# Editing a minibinder against a Bacteroides IS110-like transposase protein

The target is the transposase IS110-like N-terminal domain-containing protein from Bacteroides.

Target sequence, possibly a single domain of the protein: MRIVCGLDVHKDSVFVCILNEKGEKFEAKYGVLTPELEELHQLLLTHEVKEVTMESTSIYWYPIWRILSDIECLKLVNPLLHQAASRQKK

Starting minibinder sequence: MSLEEYLEEALEAAKKGDEKEAKKIIEEMIEDEDFKEIGLILKEPPRDMSDLRKMTKFLLNQVRNQ

Modelled complex:
């Protein structure tokens, strides 16, 4: 069964949505200090999540990136990175 | 240089443990207004060369998959 997770990352909180193929959804909110991010990591392991997409502005995704280093399919949607990646030099 | 090219060069320097070359590439990014913020993220202390390698590889993968 395919299980995907979206993270909406803010300065002081992370909103979690885990969705399976049947459309069943789990939502939670965590703080960004290490004990809470460890709980987030355990939540993802418990739900057998293998695909995570983070949406974040600025650098707020960094501590989550460090905690989720074992997630093989981790993606980042970040306006700063997107803007830099679209630039070319003549 | 493109962002992808900067990230590729920084990744290769980090793989070799060439701290001097890695810092040079990051400073070049910081001097370019288009890449300044990404360069500052890569410069953030206290980063060792192993951590730099992982972050640079992650960012490069995001750039290539867009």
């Amino acid at each position: 069964m395919r299980i995907v997770c979206g993270l909406d990352v803010h300065k002081d909180s992370v909103f979690v949505c885990i969705l399976n193929e049947k459309g069943e959804k789990f939502e939670a909110k965590y703080g960004v200090l290490t004990p809470e991010l460890e709980e987030l990591h355990q939540l993802l392991l418990t739900h057998e999540v293998k695909e995570v997409t983070m949406e974040s502005t600025s650098i707020y995704w960094y501590p989550i990136w460090r905690i989720l280093s074992d997630i093989e399919c981790l993606k980042l949607v970040n306006p700063l990175l997107h803007q830099a990646a679209s630039r070319q030099k003549k | 240089m493109s962002l992808e090219e900067y990230l590729e060069e920084a990744l290769e320097a980090a793989k070799k443990g060439d701290e001097k070359e890695a810092k040079k590439i990051i400073e070049e990014m910081i001097e370019d207004e288009d890449f300044k913020e990404i360069g500052l993220i890569l410069k953030e202390p206290p980063r060792d060369m192993s951590d730099l390698r992982k972050m640079t590889k992650f960012l490069l993968n995001q750039v290539r998959n867009q």

Every structure and effect on binding described here is a computed estimate, presumably reasonable but not measured.

## Helix 4 and its surroundings

The first variant carries Phe58Tyr and Leu59Ile in binder helix 4, and it greatly underperforms the starting design in silico. Originally, Phe58 lies against target Trp61, Trp65, Leu74 and Leu76, while Leu59 meets target Trp61 and Leu81. After the edits, the binder cannot be placed reliably. An added hydroxyl or a β-branched side chain may fit this hydrophobic patch poorly, but their effects cannot be separated. The starting sequence remains the working design.

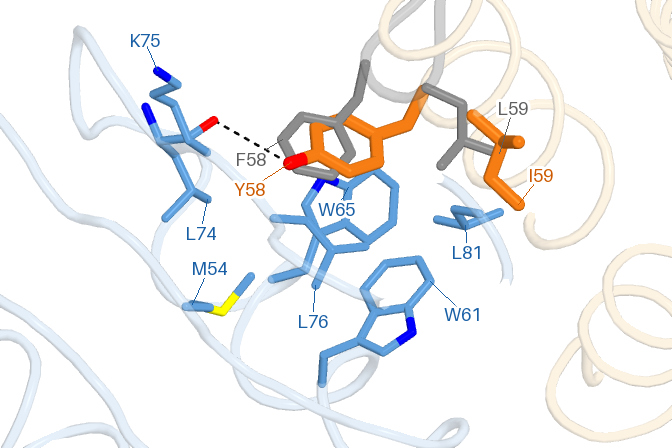
Phe58Tyr and Leu59Ile near target Trp61, Trp65, Leu76 and Leu81, with old side chains gray, new ones orange and target residues blue. Dashes in these pictures mark polar contacts in a single prediction; a bond that most other predictions lack is treated as absent in the text.

Combining Glu28Lys, Leu40Glu and Leu59Phe is predicted to be deleterious. Binder Glu28 and Leu40 have no persistent target partners, whereas Leu59 rests against target Trp61 and Leu81. The variant's binding mode is uncertain. A phenyl ring may crowd that site, or the charge changes may disturb the binder's own helices. None of the edits is kept.

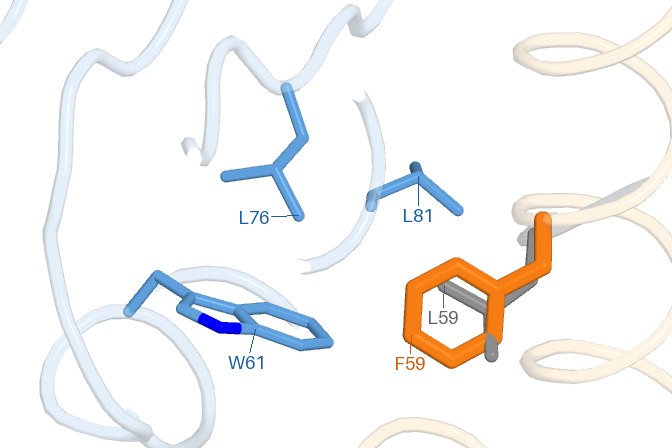
Leu59Phe beside target Trp61, Leu76 and Leu81.

Asp51Glu, alone in helix 4, outperforms the working design in silico and is carried forward. Aspartate forms only a salt bridge with target Arg66. Glutamate preserves that bridge, hydrogen-bonds to target Tyr62 and leans against target Trp65. The extra methylene presumably lets the same negative charge reach further along the target helix while adding a little nonpolar surface.

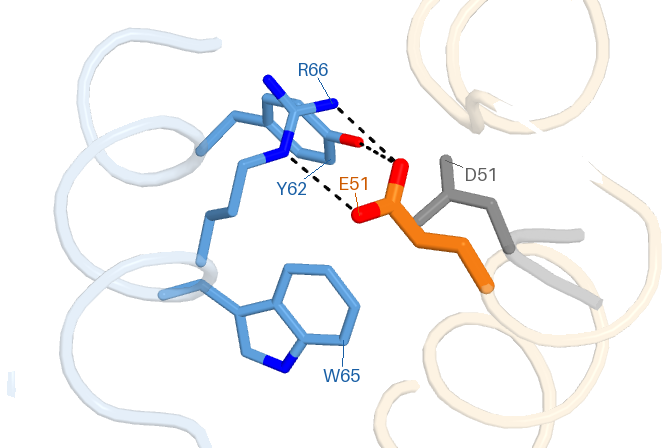
Asp51Glu with target Tyr62, Trp65 and Arg66.

Pro45Leu in helix 3, paired with Arg47Glu in the following loop, is predicted to be neutral. Leucine keeps proline's contact with target Tyr62 but loses the backbone hydrogen bonds to target Tyr62 and Arg66. Glu47 removes a positive charge from beside Arg66 without finding a partner of its own, and contacts with target Leu81 and His82 lapse elsewhere. Relief of repulsion may roughly offset these losses. The working design stays as it is.

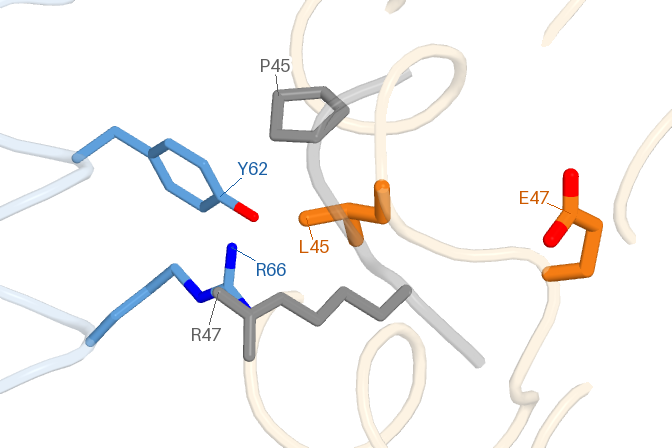
Pro45Leu and Arg47Glu near target Tyr62 and Arg66.

With Glu31Ser in helix 2, the binder underperforms in silico, and the edit is not adopted. Neither side chain engages the target consistently. The backbone hydrogen bond from binder Pro45 to target Arg66 disappears, but the contacts offer no direct explanation.

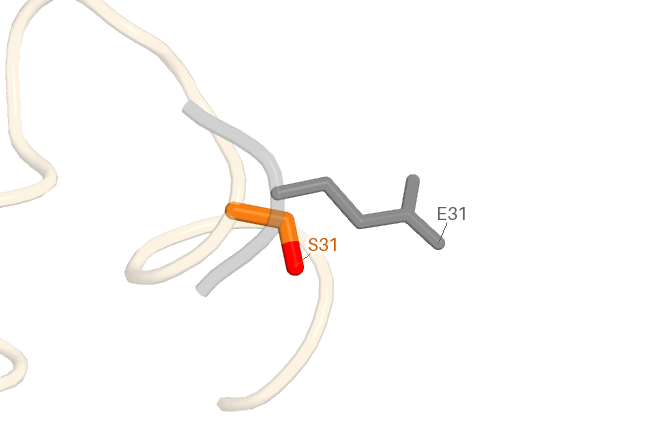
Glu31Ser, with no target residue near enough to draw.

Glu4Val, Glu51Trp and Leu59Ala together are predicted to be strongly deleterious and are discarded. No dependable binding arrangement emerges. Binder Glu4 has no regular target contact to lose, but tryptophan at 51 cannot form the salt bridge to target Arg66, and alanine at 59 offers much less surface to target Trp61 and Leu81. Either helix 4 edit could account for the result.

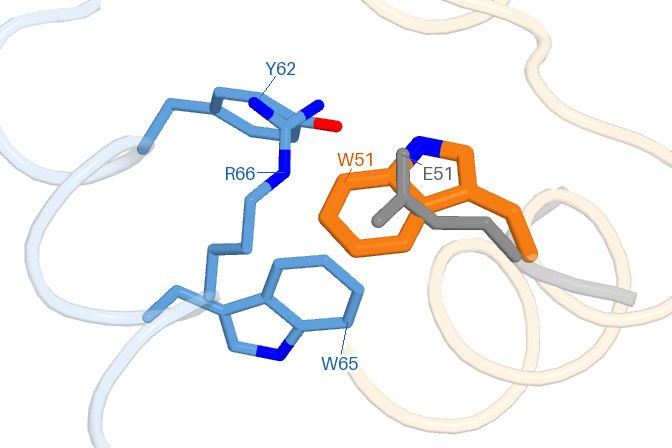
Glu51Trp, superposed on the earlier design's pose, with target Tyr62, Trp65 and Arg66.

## Helices 3 and 4 around target Ile59 and Trp65

A variant with Ile41Met and Lys54Arg outperforms the working design by a wide margin in silico, and both edits join Glu51. In helix 3, Ile41 touches target Ile59 and Trp61, whereas the longer, flexible methionine spans Ile59 and Leu80. In helix 4, arginine keeps lysine's contact with target Trp65, hydrogen-bonds to its backbone and reaches target Ser69.

Binder Ile38 also gains target Leu80 and Ala84, and binder Pro45 gains target Ile59, although hydrogen bonds to target Arg66 and His82 are lost. Broader hydrophobic contact and the new backbone bond may both help, and neither edit can be credited alone.

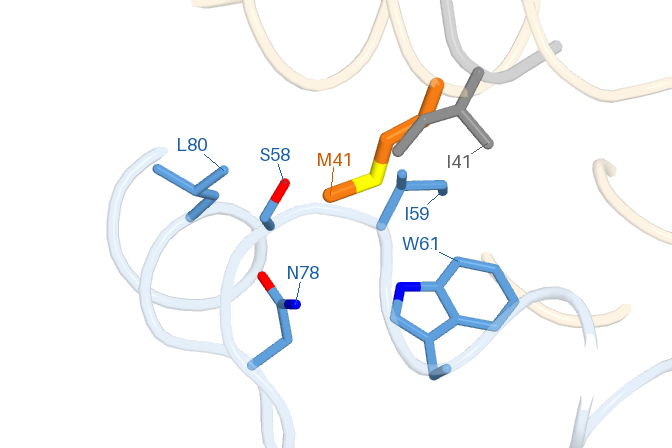
Ile41Met among target Ile59, Trp61, Asn78 and Leu80.

The set Ser2Ala, Glu33Val and Phe58Glu is predicted to be highly deleterious and is dropped. Binder Ser2 and Glu33 sit at the edge of the interface, touching target Gln88 and grazing target Arg87, respectively. The variant has no trustworthy placement. The likeliest cause is a carboxylate replacing the ring among target Trp61, Trp65, Leu74 and Leu76, since burying an unpaired charge is costly.

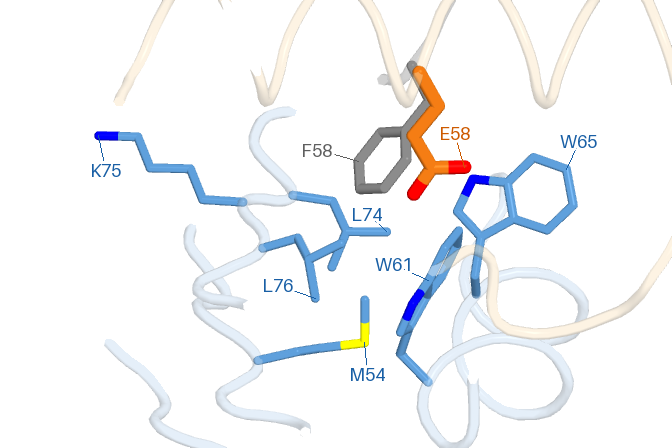
Phe58Glu, overlaid on the earlier design's pose, with target Trp61, Trp65, Leu74 and Leu76.

With Glu4Asp, Glu51Asp and Arg54Tyr, the binder underperforms severely in silico, leaving the working design unchanged. Its position on the target becomes uncertain. Binder Glu4 only brushes target Gln88, so suspicion falls on helix 4. Aspartate gives up the reach that lets Glu51 engage target Tyr62 and Trp65, and tyrosine may not reproduce arginine's bond to the Trp65 backbone.

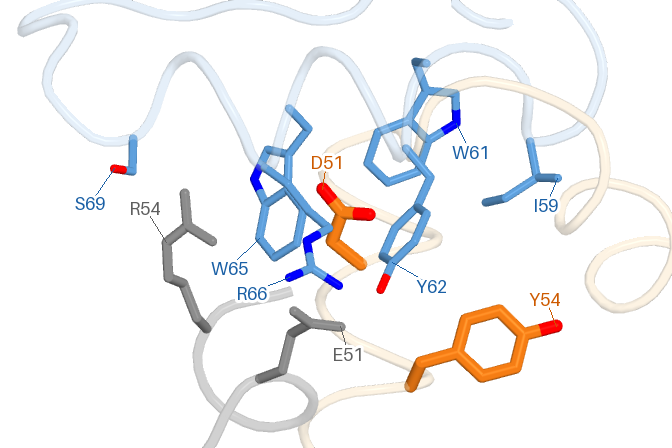
Arg54Tyr and Glu51Asp, placed on the earlier design's pose, with target Tyr62, Trp65, Arg66 and Ser69.

Glu37Tyr plus Arg47Gln is predicted to be strongly deleterious and is not retained. In helix 3, Glu37 touches only target Leu80. Tyrosine adds contacts with target Ser58, Ile59 and Leu81 and hydrogen-bonds to Trp61, Asn78 and the Ser58 backbone. Binder Gln47 removes a repulsive charge but only skims target Arg66.

Meanwhile, binder Ile38 and Met41 both lose target Leu80, and Ile38 also loses target Ala84. The large ring may win its contacts by displacing its neighbors, so a well-connected side chain need not make a better interface.

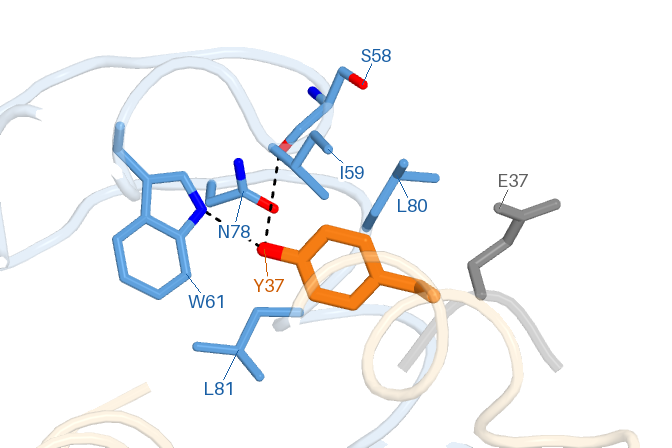
Glu37Tyr with target Ser58, Ile59, Trp61, Asn78, Leu80 and Leu81.

The variant bearing Phe35Glu, Met41Phe and Phe58Met greatly underperforms in silico and is set aside. Loop residue 35 trades contact with target Ala84 for a salt bridge to target Arg87, while binder Asp34 loses its own bridge to that arginine. Phe41 keeps target Leu80 but leaves Ile59 for Trp61 and Asn78, and Met58 no longer reaches target Leu74. The salt bridge thus seems merely to change hands while hydrophobic fit suffers.

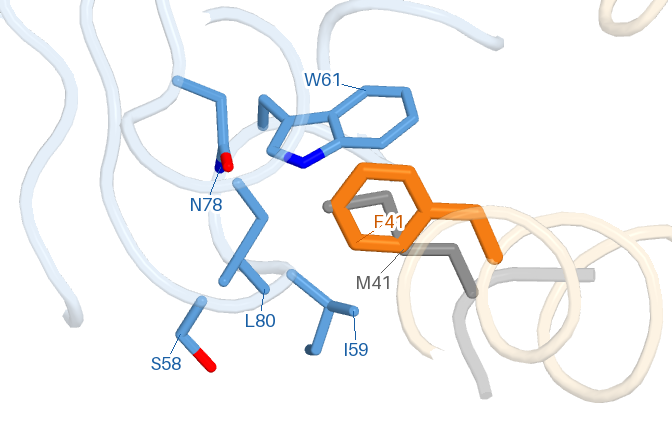
Met41Phe near target Ile59, Trp61, Asn78 and Leu80.

Together, Pro45Trp, Arg54Tyr and Gln62Val are predicted to be very deleterious, and none is kept. Trp45 adds target Pro63, and its backbone hydrogen bond moves from target Tyr62 to Arg66. Tyr54 still lies against target Trp65 but loses the backbone bond and target Ser69. Val62 gives up glutamine's bond to the target Leu76 backbone and its contact with Lys75, scarcely reaching Leu76 or Leu81. Losing these polar anchors on helix 4 plausibly outweighs any gain from the indole.

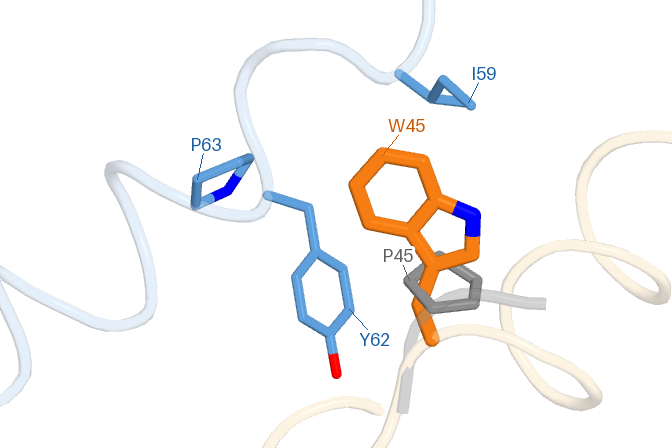
Pro45Trp beside target Ile59, Tyr62 and Pro63.

Leu42Phe, a lone edit in helix 3, underperforms heavily in silico and is rejected. Neither residue makes lasting contact with the target. Nearby, however, binder Met41 shifts from target Ile59 to Trp61, binder Ile38 loses target Leu80, and the salt bridge to target Arg87 passes from binder Asp34 to Glu37. The bulkier ring may alter packing within the binder and so reposition helix 3.

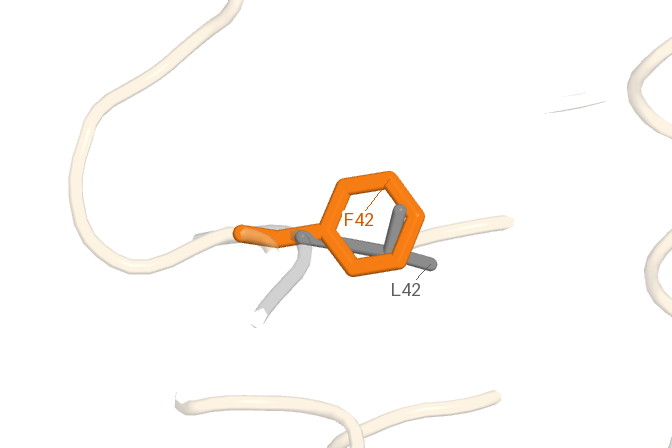
Leu42Phe, with no target residue within drawing range.

## The binder face along target Tyr62, Trp65 and Arg66

Glu4Ala, Glu33Asn and Arg54Pro are jointly predicted to be strongly deleterious and go no further. The first two remove only glancing contacts with target Gln88 and Arg87. Pro54 still touches target Trp65 but loses the hydrogen bond and target Ser69, and binder Pro45 and Glu51 lose some of their contacts with target Tyr62. Proline lacks a backbone amide hydrogen and may distort helix 4, spreading the damage.

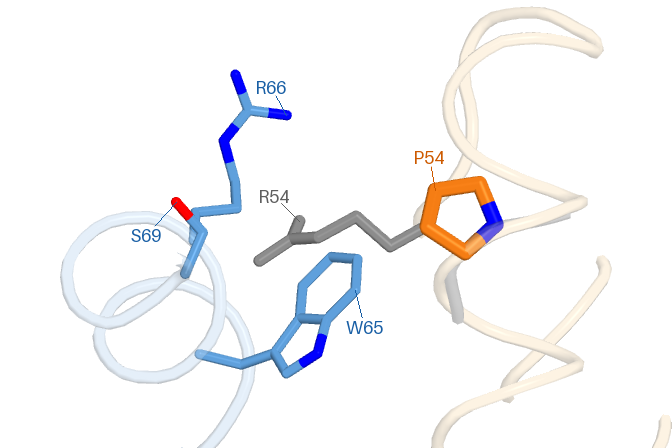
Arg54Pro with target Trp65, Arg66 and Ser69.

On its own, Glu51Tyr underperforms by a large margin in silico, so glutamate stays. Tyrosine makes only marginal contact with target Trp65 and Arg66, with neither the Arg66 salt bridge nor the hydrogen bond to target Tyr62. Binder Pro45 also loses target Ile59 and its backbone bond to Tyr62. Despite the aromatic surroundings, this site appears to favor a long acidic side chain.

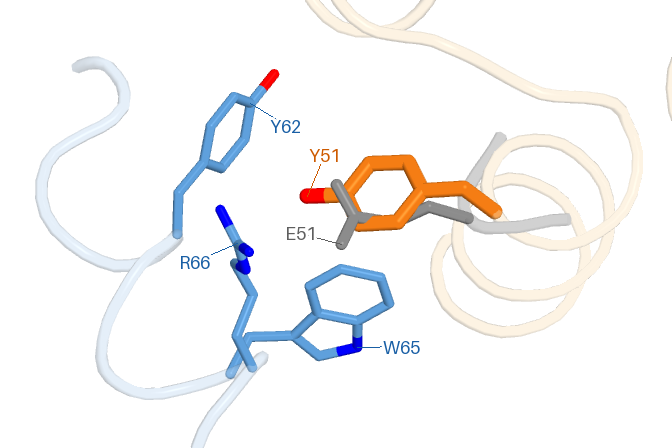
Glu51Tyr facing target Tyr62, Trp65 and Arg66.

The combination of Asp32Glu, Met41Ile and Arg54Lys is predicted to be highly deleterious and is not taken up. Loop residue 32 has no stable target contact in either form, and the other edits restore starting residues. Ile41 exchanges target Leu80 for Trp61, while Lys54 loses target Ser69 and the bond to the Trp65 backbone. This supports the value of Met41 and Arg54 as a pair without showing which matters more.

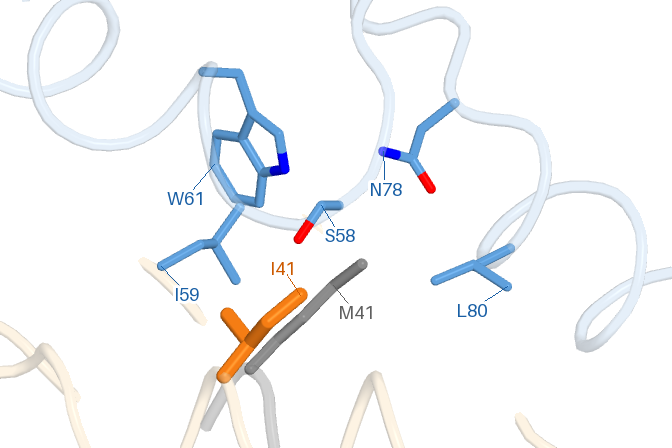
Met41Ile among target Ile59, Trp61, Asn78 and Leu80.

With Glu31Ser, Pro45Leu and Arg47Glu, the variant outperforms the working design in silico and replaces it. Glu47 forms a salt bridge with target Arg66, where arginine presents a like charge. Leu45 preserves proline's contacts with target Ile59 and Tyr62, including the backbone bond, and Ser31 has no regular target partner. Binder Gln62 gains a bond to the target Leu74 backbone, while binder Ile38 and Glu51 lose packing against target Leu80 and Tyr62, respectively.

Turning repulsion into attraction is a plausible reason, though it is not isolated. Before Met41 and Arg54 are present, Glu31Ser is predicted to be deleterious and the other pair neutral, so the value of these edits appears to depend on context.

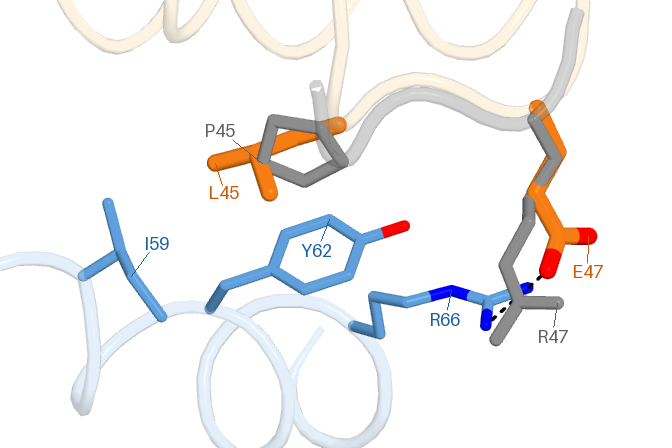
Pro45Leu and Arg47Glu with target Ile59, Tyr62 and Arg66.

Leu45Phe with Phe58Tyr is predicted to be strongly deleterious, and neither is adopted. Phe45 has the same partners as leucine. Tyr58 keeps target Trp61, Trp65 and Leu76 but swaps packing against Leu74 for a hydrogen bond to its backbone. Binder Arg54 loses target Ser69 and its bond to Trp65, and binder Glu47 no longer nestles against target Arg66. Accommodating the hydroxyl may shift helix 4, although neither variant containing Phe58Tyr tests it alone.

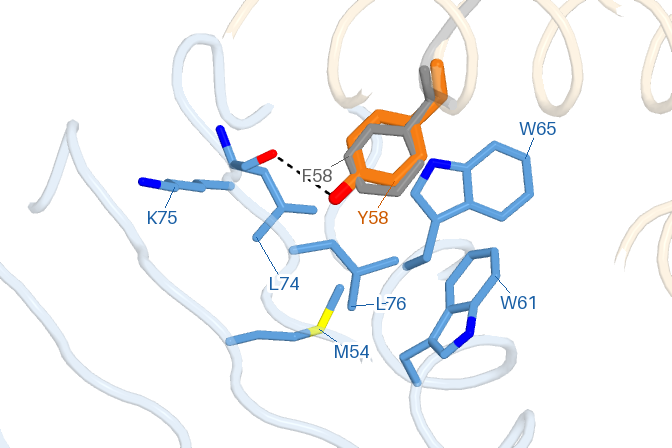
Phe58Tyr among target Trp61, Trp65, Leu74 and Leu76.

## The whole interface

The best design overall carries Glu31Ser, Ile41Met, Pro45Leu, Arg47Glu, Asp51Glu and Lys54Arg. It far outperforms the starting design in silico, and its interface is predicted with confidence.

Its sequence: MSLEEYLEEALEAAKKGDEKEAKKIIEEMISDEDFKEIGLMLKELPEDMSELRRMTKFLLNQVRNQ

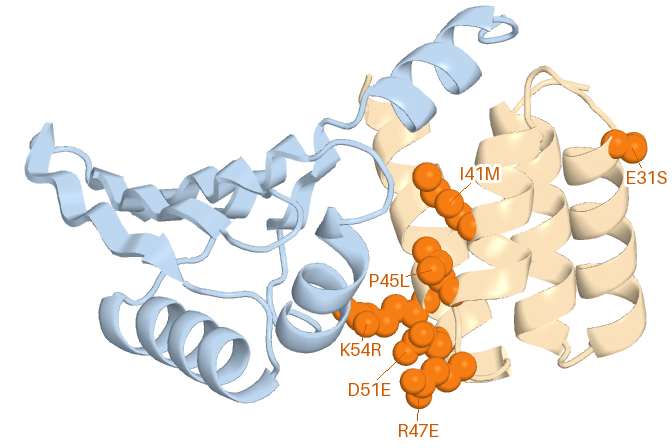
The final complex, with the target pale blue, the binder pale orange and side chains that differ from the start as orange spheres.

The predictions favor a hydrophobic center on binder helix 4, where Met55, Phe58 and Leu59 cover target Trp61, Tyr62, Trp65, Leu74, Leu76 and Leu81. Every variant altering Phe58 or Leu59 underperforms in silico, though always alongside other edits. Long hydrogen-bonding side chains flank this center, with binder Arg54 reaching the backbone of target Trp65 and binder Gln62 that of target Leu74 and Leu76.

Near target Arg66, the predictions favor negative charge, most clearly glutamate at binder position 51 and, in the right context, at 47. On helix 3 they favor aliphatic or flexible nonpolar residues, with Ile38, Met41 and Leu45 covering target Leu81, Leu80, Ile59 and Tyr62. At the edge, binder Leu3, Phe35 and Val63 meet target Ala84 and Ala85, and binder Asp34 pairs with target Arg87.

The modelled results argue against added polarity at binder position 58, reshaping Leu59, shortening or neutralizing Glu51, and giving up the backbone bonds made by Arg54 and Gln62. Variants with new aromatic rings at binder positions 37, 41, 42 or 45 are also disfavored, even when the ring adds contacts of its own.